# Fitting a nanobody to the helix and strand of an EthD family reductase

The surface in question belongs to an EthD family reductase from Acetobacteraceae. It runs along a helix, through a loop and onto a strand, mixing greasy side chains with polar ones. The binder is a 120-residue nanobody with three variable loops, CDR1, CDR2 and CDR3.

Target sequence: MFVVSVMYPTEDDTAFDFDYYMKTHIPMVQSLWTAFGVRDIRVLRGTGAPGGGQPAYLAIAHLTFPSASDFEKAVAQHGQEVMGDIPKFTNIKPLLQFSELLT

Starting nanobody: EVQLVESGGGLVQPGGSLRLSCAASGFTISKYDMAWFRQAPGKEREFVAESWFGGTTRYGASVVGRFTMSRDDSKNTVYLQMNSLRAEDTAVYYCAAGPAFSSRGEYDYWGQGTLVTVSS

In silico complex, binder last:
């Protein structure tokens, strides 16, 4: 399985609207990308780091796809809608990482 | 071969305007995050503006309200409209591009820069 990790770094003068994210953005992503096999969307709220202090990331989402090709098709079809919604909940630019699920 | 070529720099008086262009070749900007940075002599490179895949535009605090970034996908070009220029805007301006899904948040491609001088 192919995993897309979407990570929102902790930055000065930034905000993240978790209510909108959980109630509007994530459901929109799930609705738009179900046809491309997205599953197991897991959202993490950052709470800290070792030794105290702020977490490296305010939020992380993991999206599982059957393959990289399915993710590429999902982005080609609806990527502008998904990415264009980001300003509705944050001014943080996300970082993306692709991974293979090993478990 | 990927290239970014900036143009439109020059000498301008305070309060004046300039429009910078960045022509891209070797890739299609519509699938990329595009940005402008600047570097004054003896200073660190400063973020100016960014246009994400999906249409979002962000600006550095020192230029917000005065500069406008845009892109024209049909010409594979991004622009920086600079208004109300000040002496502190004097710098070499760089165009940058990175894949929209970069895991490191870095720009892979950089132009050579175009000099903007604001002086009376």
């Amino acid at each position: 399985m192919f995993v897309v990790s979407v990570m929102y770094p902790t930055e000065d003068d930034t905000a993240f609207d978790f209510d909108y994210y959980m109630k509007t953005h994530i459901p929109m992503v799930q609705s738009l990308w179900t046809a491309f096999g997205v599953r197991d969307i897991r959202v993490l709220r950052g709470t800290g780091a070792p030794g105290g202090g702020q977490p490296a990331y305010l939020a992380i989402a993991h999206l599982t796809f059957p393959s990289a090709s399915d993710f590429e098709k999902a982005v080609a079809q609806h990527g502008q809608e998904v990415m264009g919604d980001i300003p509705k909940f944050t001014n943080i630019k996300p970082l993306l990482q692709f991974s293979e699920l090993l478990t | 071969e990927v290239q970014l070529v900036e143009s439109g720099g020059g000498l301008v008086q305070p309060g004046g305007s300039l429009r910078l262009s960045c022509a891209a070749s070797g890739f299609t900007i519509s699938k990329y995050d595009m940005a402008w940075f600047r570097q004054a002599p003896g200073k660190e490179r400063e973020f100016v503006a960014e246009s994400w895949f999906g249409g979002t535009t962000r600006y550095g605090a020192s230029v917000v309200g005065r500069f406008t970034m845009s892109r024209d996908d049909s010409k594979n070009t991004v622009y920086l409209q600079m208004n109300s220029l000040r002496a502190e805007d004097t710098a070499v301006y760089y165009c940058a591009a990175g894949p929209a899904f970069s895991s490191r948040g870095e720009y892979d491609y950089w132009g050579q820069g175009t000099l903007v001088t604001v002086s009376s």

Every structure here, and every verdict on binding, comes from computation rather than experiment. Residues are numbered sequentially along each chain, without an antibody numbering scheme.

A script chooses the swaps, and each candidate is built on and compared with the current lead, the best design so far. We begin from the starting nanobody, which the model cannot place on the target with confidence.

## CDR3 and the target's strand

Changing glycine 98 to threonine in CDR3 is predicted to favor binding, and this candidate becomes the current lead. The nanobody now has a defined pose, although Thr98 makes no steady contact with the target. Threonine is less flexible than glycine, so it may help by restraining the loop.

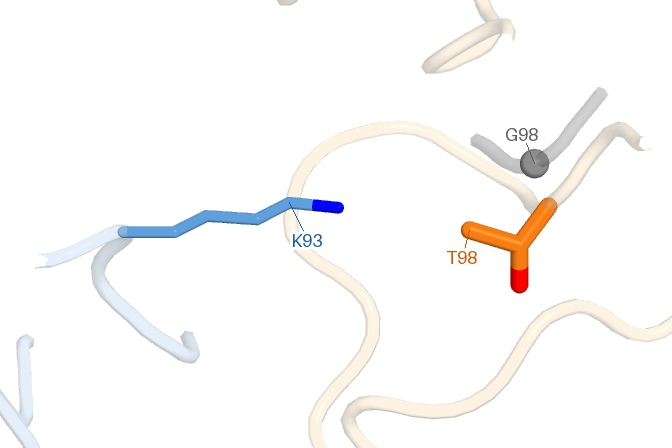
Glycine 98 to threonine near target Lys93, with the old side chain in gray, the new one in orange and target residues in blue. In every panel, a dashed line is a polar contact in that particular model; some don't hold up in repeat predictions, and the text doesn't count them.

When you change phenylalanine 101 to arginine in CDR3, predicted affinity falls sharply. Phe101 rests against the target's Met83 and Leu96, and its backbone hydrogen-bonds to that of Leu96. With arginine, the pose becomes uncertain, plausibly because a charged group is a poor match for these greasy neighbors.

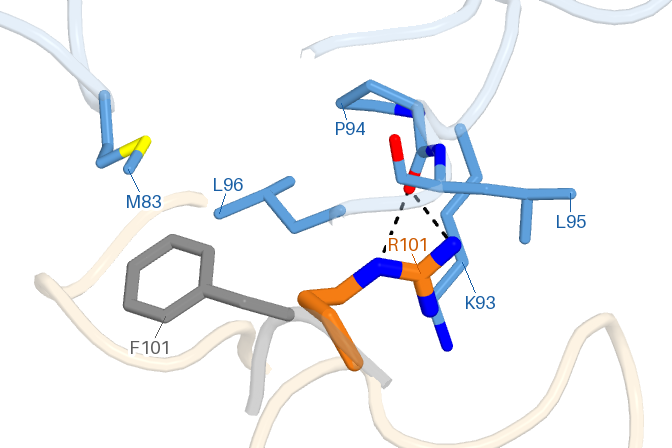
Phenylalanine 101 to arginine, with target Met83 and Lys93 through Leu96.

With serine 102 to isoleucine, next along CDR3, the binder likely ranks below the current lead. Ser102 only grazes target Leu95, and the candidate has no reliable pose. A bulky, branched side chain may be hard to fit so near the strand.

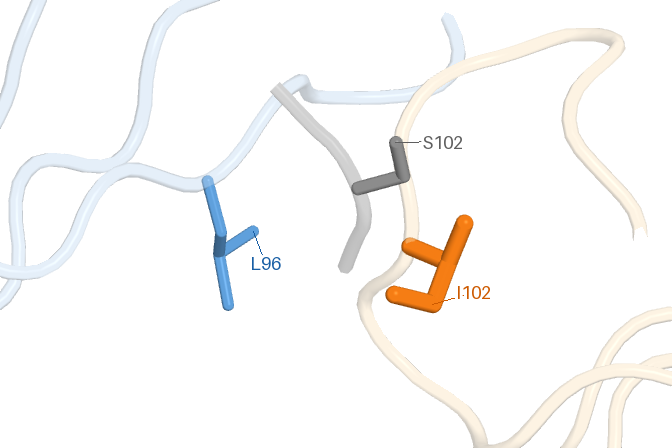
Serine 102 to isoleucine beside target Leu96.

In the tyrosine 107 to histidine variant, also in CDR3, modelled recognition of the target is poorer. Tyr107 just brushes target Lys93, yet the histidine version cannot be placed confidently. So light a contact does little to explain the loss.

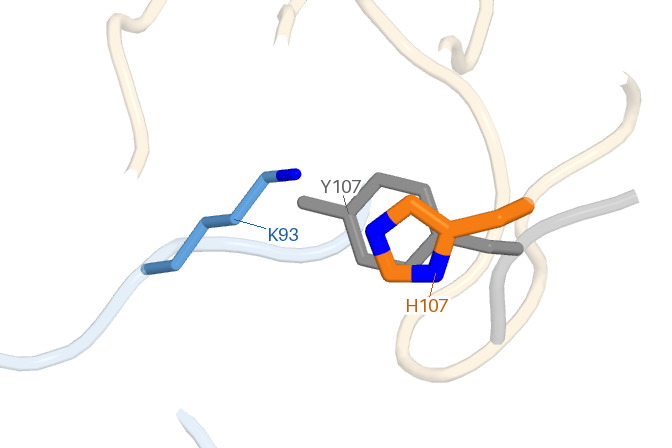
Tyrosine 107 to histidine near target Lys93.

## Along the target's helix

Pairing phenylalanine 53 to histidine with glycine 54 to serine in CDR2 is predicted to be unfavorable for binding. Phe53 lies across the target helix at Val75, Gly79, Gln80 and Met83, while the Gly54 backbone hydrogen-bonds to Gln80. The candidate has no dependable pose. A more polar ring or a less flexible backbone could be responsible.

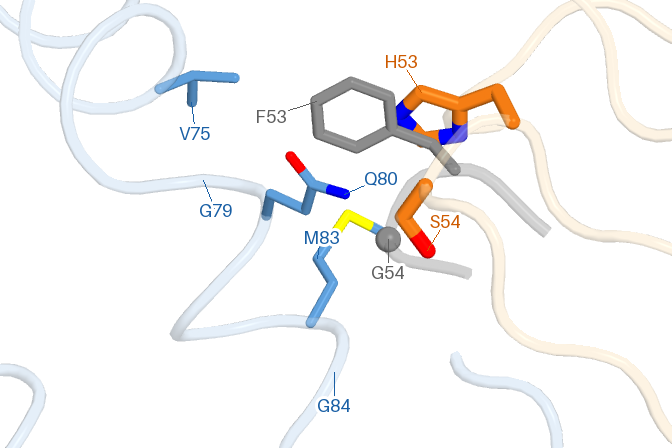
Phenylalanine 53 to histidine and glycine 54 to serine, with target Val75, Gly79, Gln80, Met83 and Gly84.

Back in CDR3, when you change phenylalanine 101 to isoleucine, expected affinity drops steeply. The pose that set Phe101 against target Met83 and Leu96 gives way to an uncertain one. Being hydrophobic is apparently not enough here, and isoleucine's branch next to the backbone may be the wrong shape.

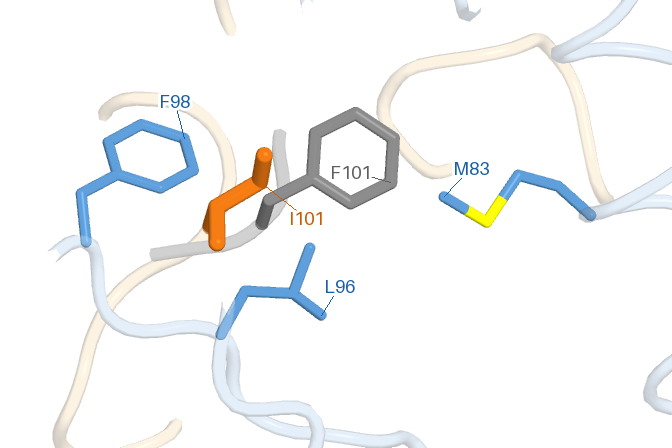
Phenylalanine 101 to isoleucine, with target Met83, Leu96 and Phe98.

With phenylalanine 101 to proline, the nanobody is expected to bind less well than the current lead. Again the model cannot settle on a pose. Proline lacks both the reach of phenylalanine and a backbone NH, which could compromise the packing and the hydrogen bond at target Leu96.

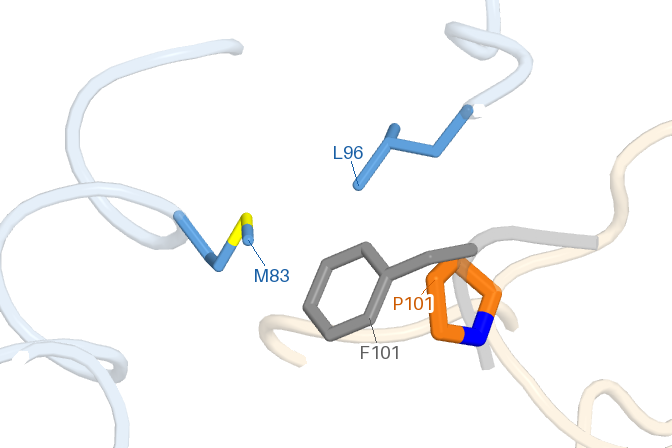
Phenylalanine 101 to proline, with target Met83 and Leu96.

## Around the target's Lys93 loop

In the CDR2 variant combining tryptophan 52 to tyrosine, glycine 55 to valine and threonine 56 to valine, predicted recognition is better, and all three swaps carry forward. Tyr52 keeps tryptophan's contacts with target Lys93 and Pro94 but gives up Ile86 and Ile92. Where Gly55 only skimmed Gln80, Val55 nestles against Gln80, Met83 and Gly84. Val56 sits on Pro87, as threonine did.

The binder's Phe53 also trades target Val75 and Gln80 for Ile86, Pro94 and Leu96, and Gly54 loses its hydrogen bond. Fuller nonpolar coverage of the helix may help, but this candidate cannot apportion the credit.

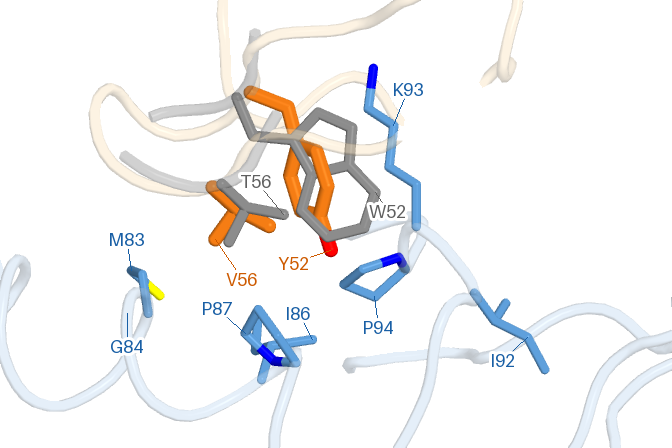
Tryptophan 52 to tyrosine and threonine 56 to valine, with target residues including Ile86, Pro87, Lys93 and Pro94.

Combining aspartate 33 to arginine in CDR1 with glycine 105 to tryptophan in CDR3 is strongly unfavorable for predicted binding. Asp33 forms a salt bridge with target Lys93, Gly105 lightly touches Leu95, and the candidate loses any clear pose. Arginine could repel the lysine, or tryptophan could crowd the strand, and the two effects cannot be separated.

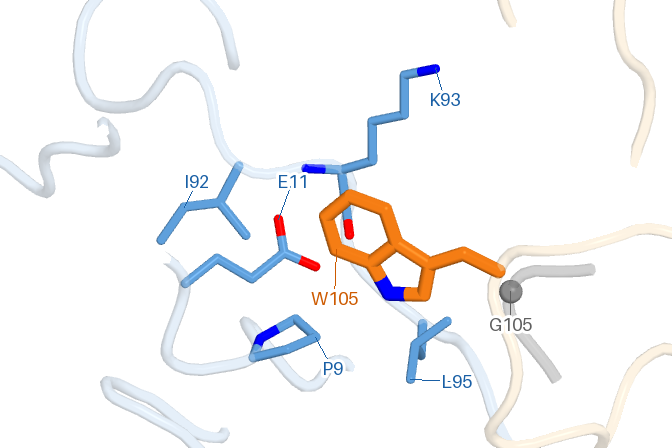
Glycine 105 to tryptophan, with target Pro9, Glu11, Ile92, Lys93 and Leu95.

When you change tyrosine 52 to valine in CDR2, modelled affinity plunges. Tyr52 lies against target Lys93 and Pro94, whereas the valine version has no trustworthy placement. Valine probably cannot replace the broad face that an aromatic ring offers to proline and to lysine's carbon chain.

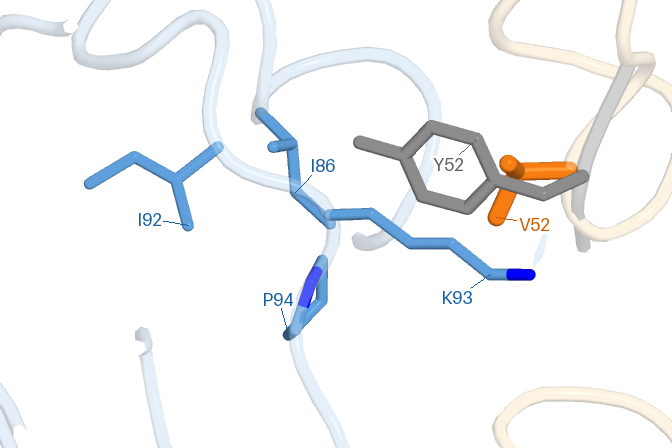
Tyrosine 52 to valine, with target Ile86, Ile92, Lys93 and Pro94.

## The contact surface and its edges

With arginine 104 to threonine in CDR3, the binder likely outranks the current lead, and so it takes over. Both side chains only graze target Leu95, and the binder's Phe53 loses touch with Leu96. These contacts do not account for the gain.

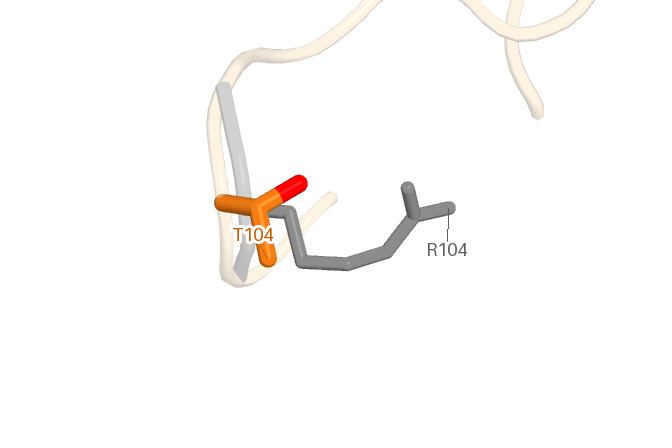
Arginine 104 to threonine, with no target residue close enough to draw.

In the valine 55 to glycine variant, computed recognition is weaker. This CDR2 reversal exchanges packing on target Gln80, Met83 and Gly84 for a faint touch on Gln80. Because it isolates one of the three swaps made together earlier, it suggests that Val55 contributes in its own right by covering the helix.

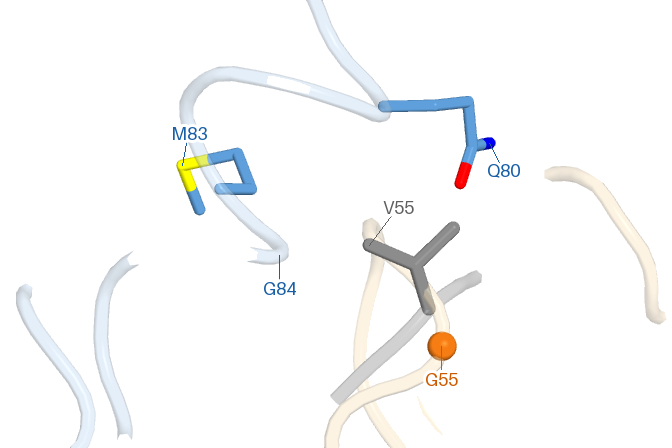
Valine 55 to glycine, with target Gln80, Met83 and Gly84.

Changing methionine 34 to isoleucine in CDR1 is favorable for modelled binding, and the swap is kept. Neither residue steadily touches the target. The neighboring Asp33, however, now packs against target Lys93, and the binder's Tyr59 backbone gains a hydrogen bond to Asn91 as its Arg58 loses one. The effect is probably indirect, through the seating of the loops.

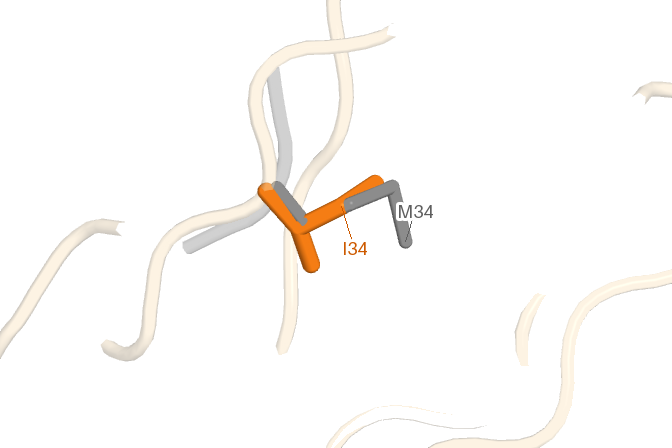
Methionine 34 to isoleucine, with no target residue near enough to show.

## CDR2 and CDR3 across the helix and loop

When you put tyrosine 52 to tryptophan and tyrosine 59 to leucine into CDR2, predicted affinity falls a long way. Trp52 keeps target Lys93 and Pro94 and adds Ile86, but position 59 loses its backbone hydrogen bond to Asn91, and the binder's Glu50 stops packing on Lys93. Its Phe53 moves from Ile86 and Pro94 to Val75 and Gly79. A looser hold on the target loop may be the cost, though neither swap can be blamed alone.

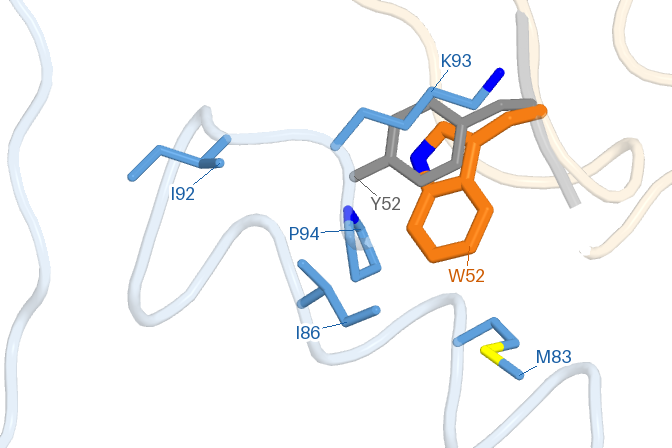
Tyrosine 52 to tryptophan, with target Met83, Ile86, Ile92, Lys93 and Pro94.

With alanine 100 to glutamate and phenylalanine 101 to leucine in CDR3, the binder is expected to surpass the current lead, and both swaps stay. Position 100 has no steady target contact before or after. Leu101 keeps target Leu96 but releases Val75 and Met83. Meanwhile the binder's Tyr52 picks up Met83, and its Phe53 leaves Ile86 and Pro94 for Val75 and Gly79.

That same Phe53 shift appears in the previous candidate, so it cannot explain the gain alone. Leucine, like phenylalanine, branches farther from the backbone than isoleucine, which may be why it fits. The improvement still belongs to the pair.

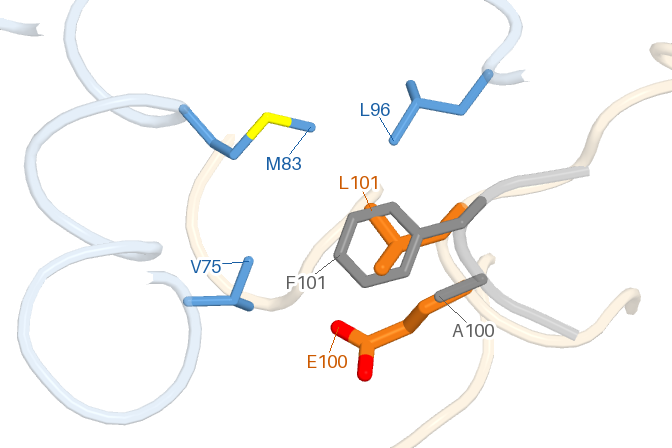
Phenylalanine 101 to leucine and alanine 100 to glutamate, with target Val75, Met83 and Leu96.

In the phenylalanine 53 to serine variant, predicted recognition is poorer. The CDR2 ring spans target Val75, Gly79, Gln80 and Met83, whereas serine reaches only Met83, and the binder's Tyr52 loses its own Met83 contact. A small polar group seems to leave too much of the helix uncovered.

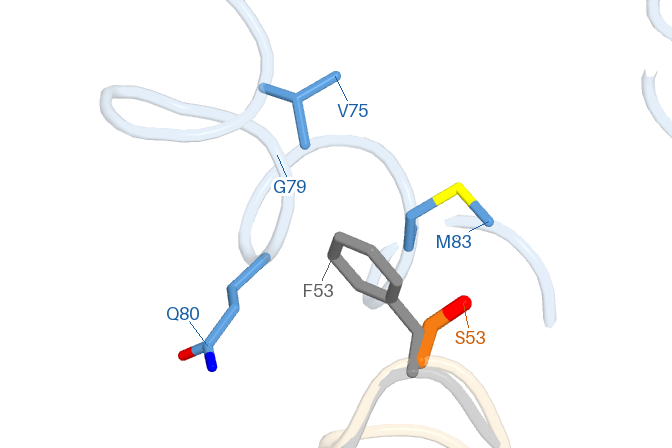
Phenylalanine 53 to serine, with target Val75, Gly79, Gln80 and Met83.

## What this target wants

The best design overall carries Ile34, Tyr52, Val55, Val56, Thr98, Glu100, Leu101 and Thr104 as its changes from the start. It is predicted to bind far better than the starting nanobody, with a confidently modelled interface.

Final nanobody: EVQLVESGGGLVQPGGSLRLSCAASGFTISKYDIAWFRQAPGKEREFVAESYFGVVTRYGASVVGRFTMSRDDSKNTVYLQMNSLRAEDTAVYYCAATPELSSTGEYDYWGQGTLVTVSS

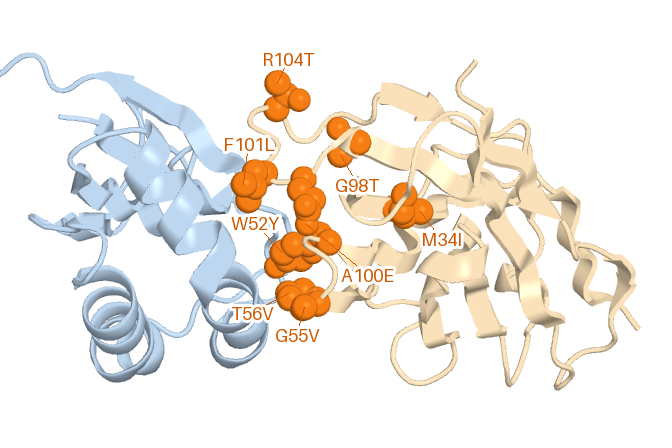
The whole final complex, with the target in pale blue, the binder in pale orange and side chains that differ from the start as orange spheres.

On the target's helix, the predictions favor nonpolar cover from CDR2: a large ring at binder position 53 over Val75, Gly79, Gln80 and Met83, valine at 55 against Gln80 and Met83, and valine at 56 on Pro87.

At the target's loop, they favor an aromatic ring and complementary charge. The binder's Tyr52 spans Met83, Lys93 and Pro94, its Asp33 and Glu50 form salt bridges with Lys93, and its Arg58 packs alongside that lysine. The backbone of its Tyr59 hydrogen-bonds to Asn91.

On the strand, they favor leucine or phenylalanine at binder position 101 against target Leu96, with the binder's Ser102 pairing backbone to backbone with the same residue. Thr98, Ile34 and Thr104 each improve predicted binding with little or no direct contact.

The predictions argue against shrinking binder positions 52, 53 or 55, and against arginine, isoleucine or proline at 101, isoleucine at 102 and histidine at 107. The pairings His53 with Ser54, Arg33 with Trp105, and Trp52 with Leu59 are also best avoided, although their individual swaps remain unresolved.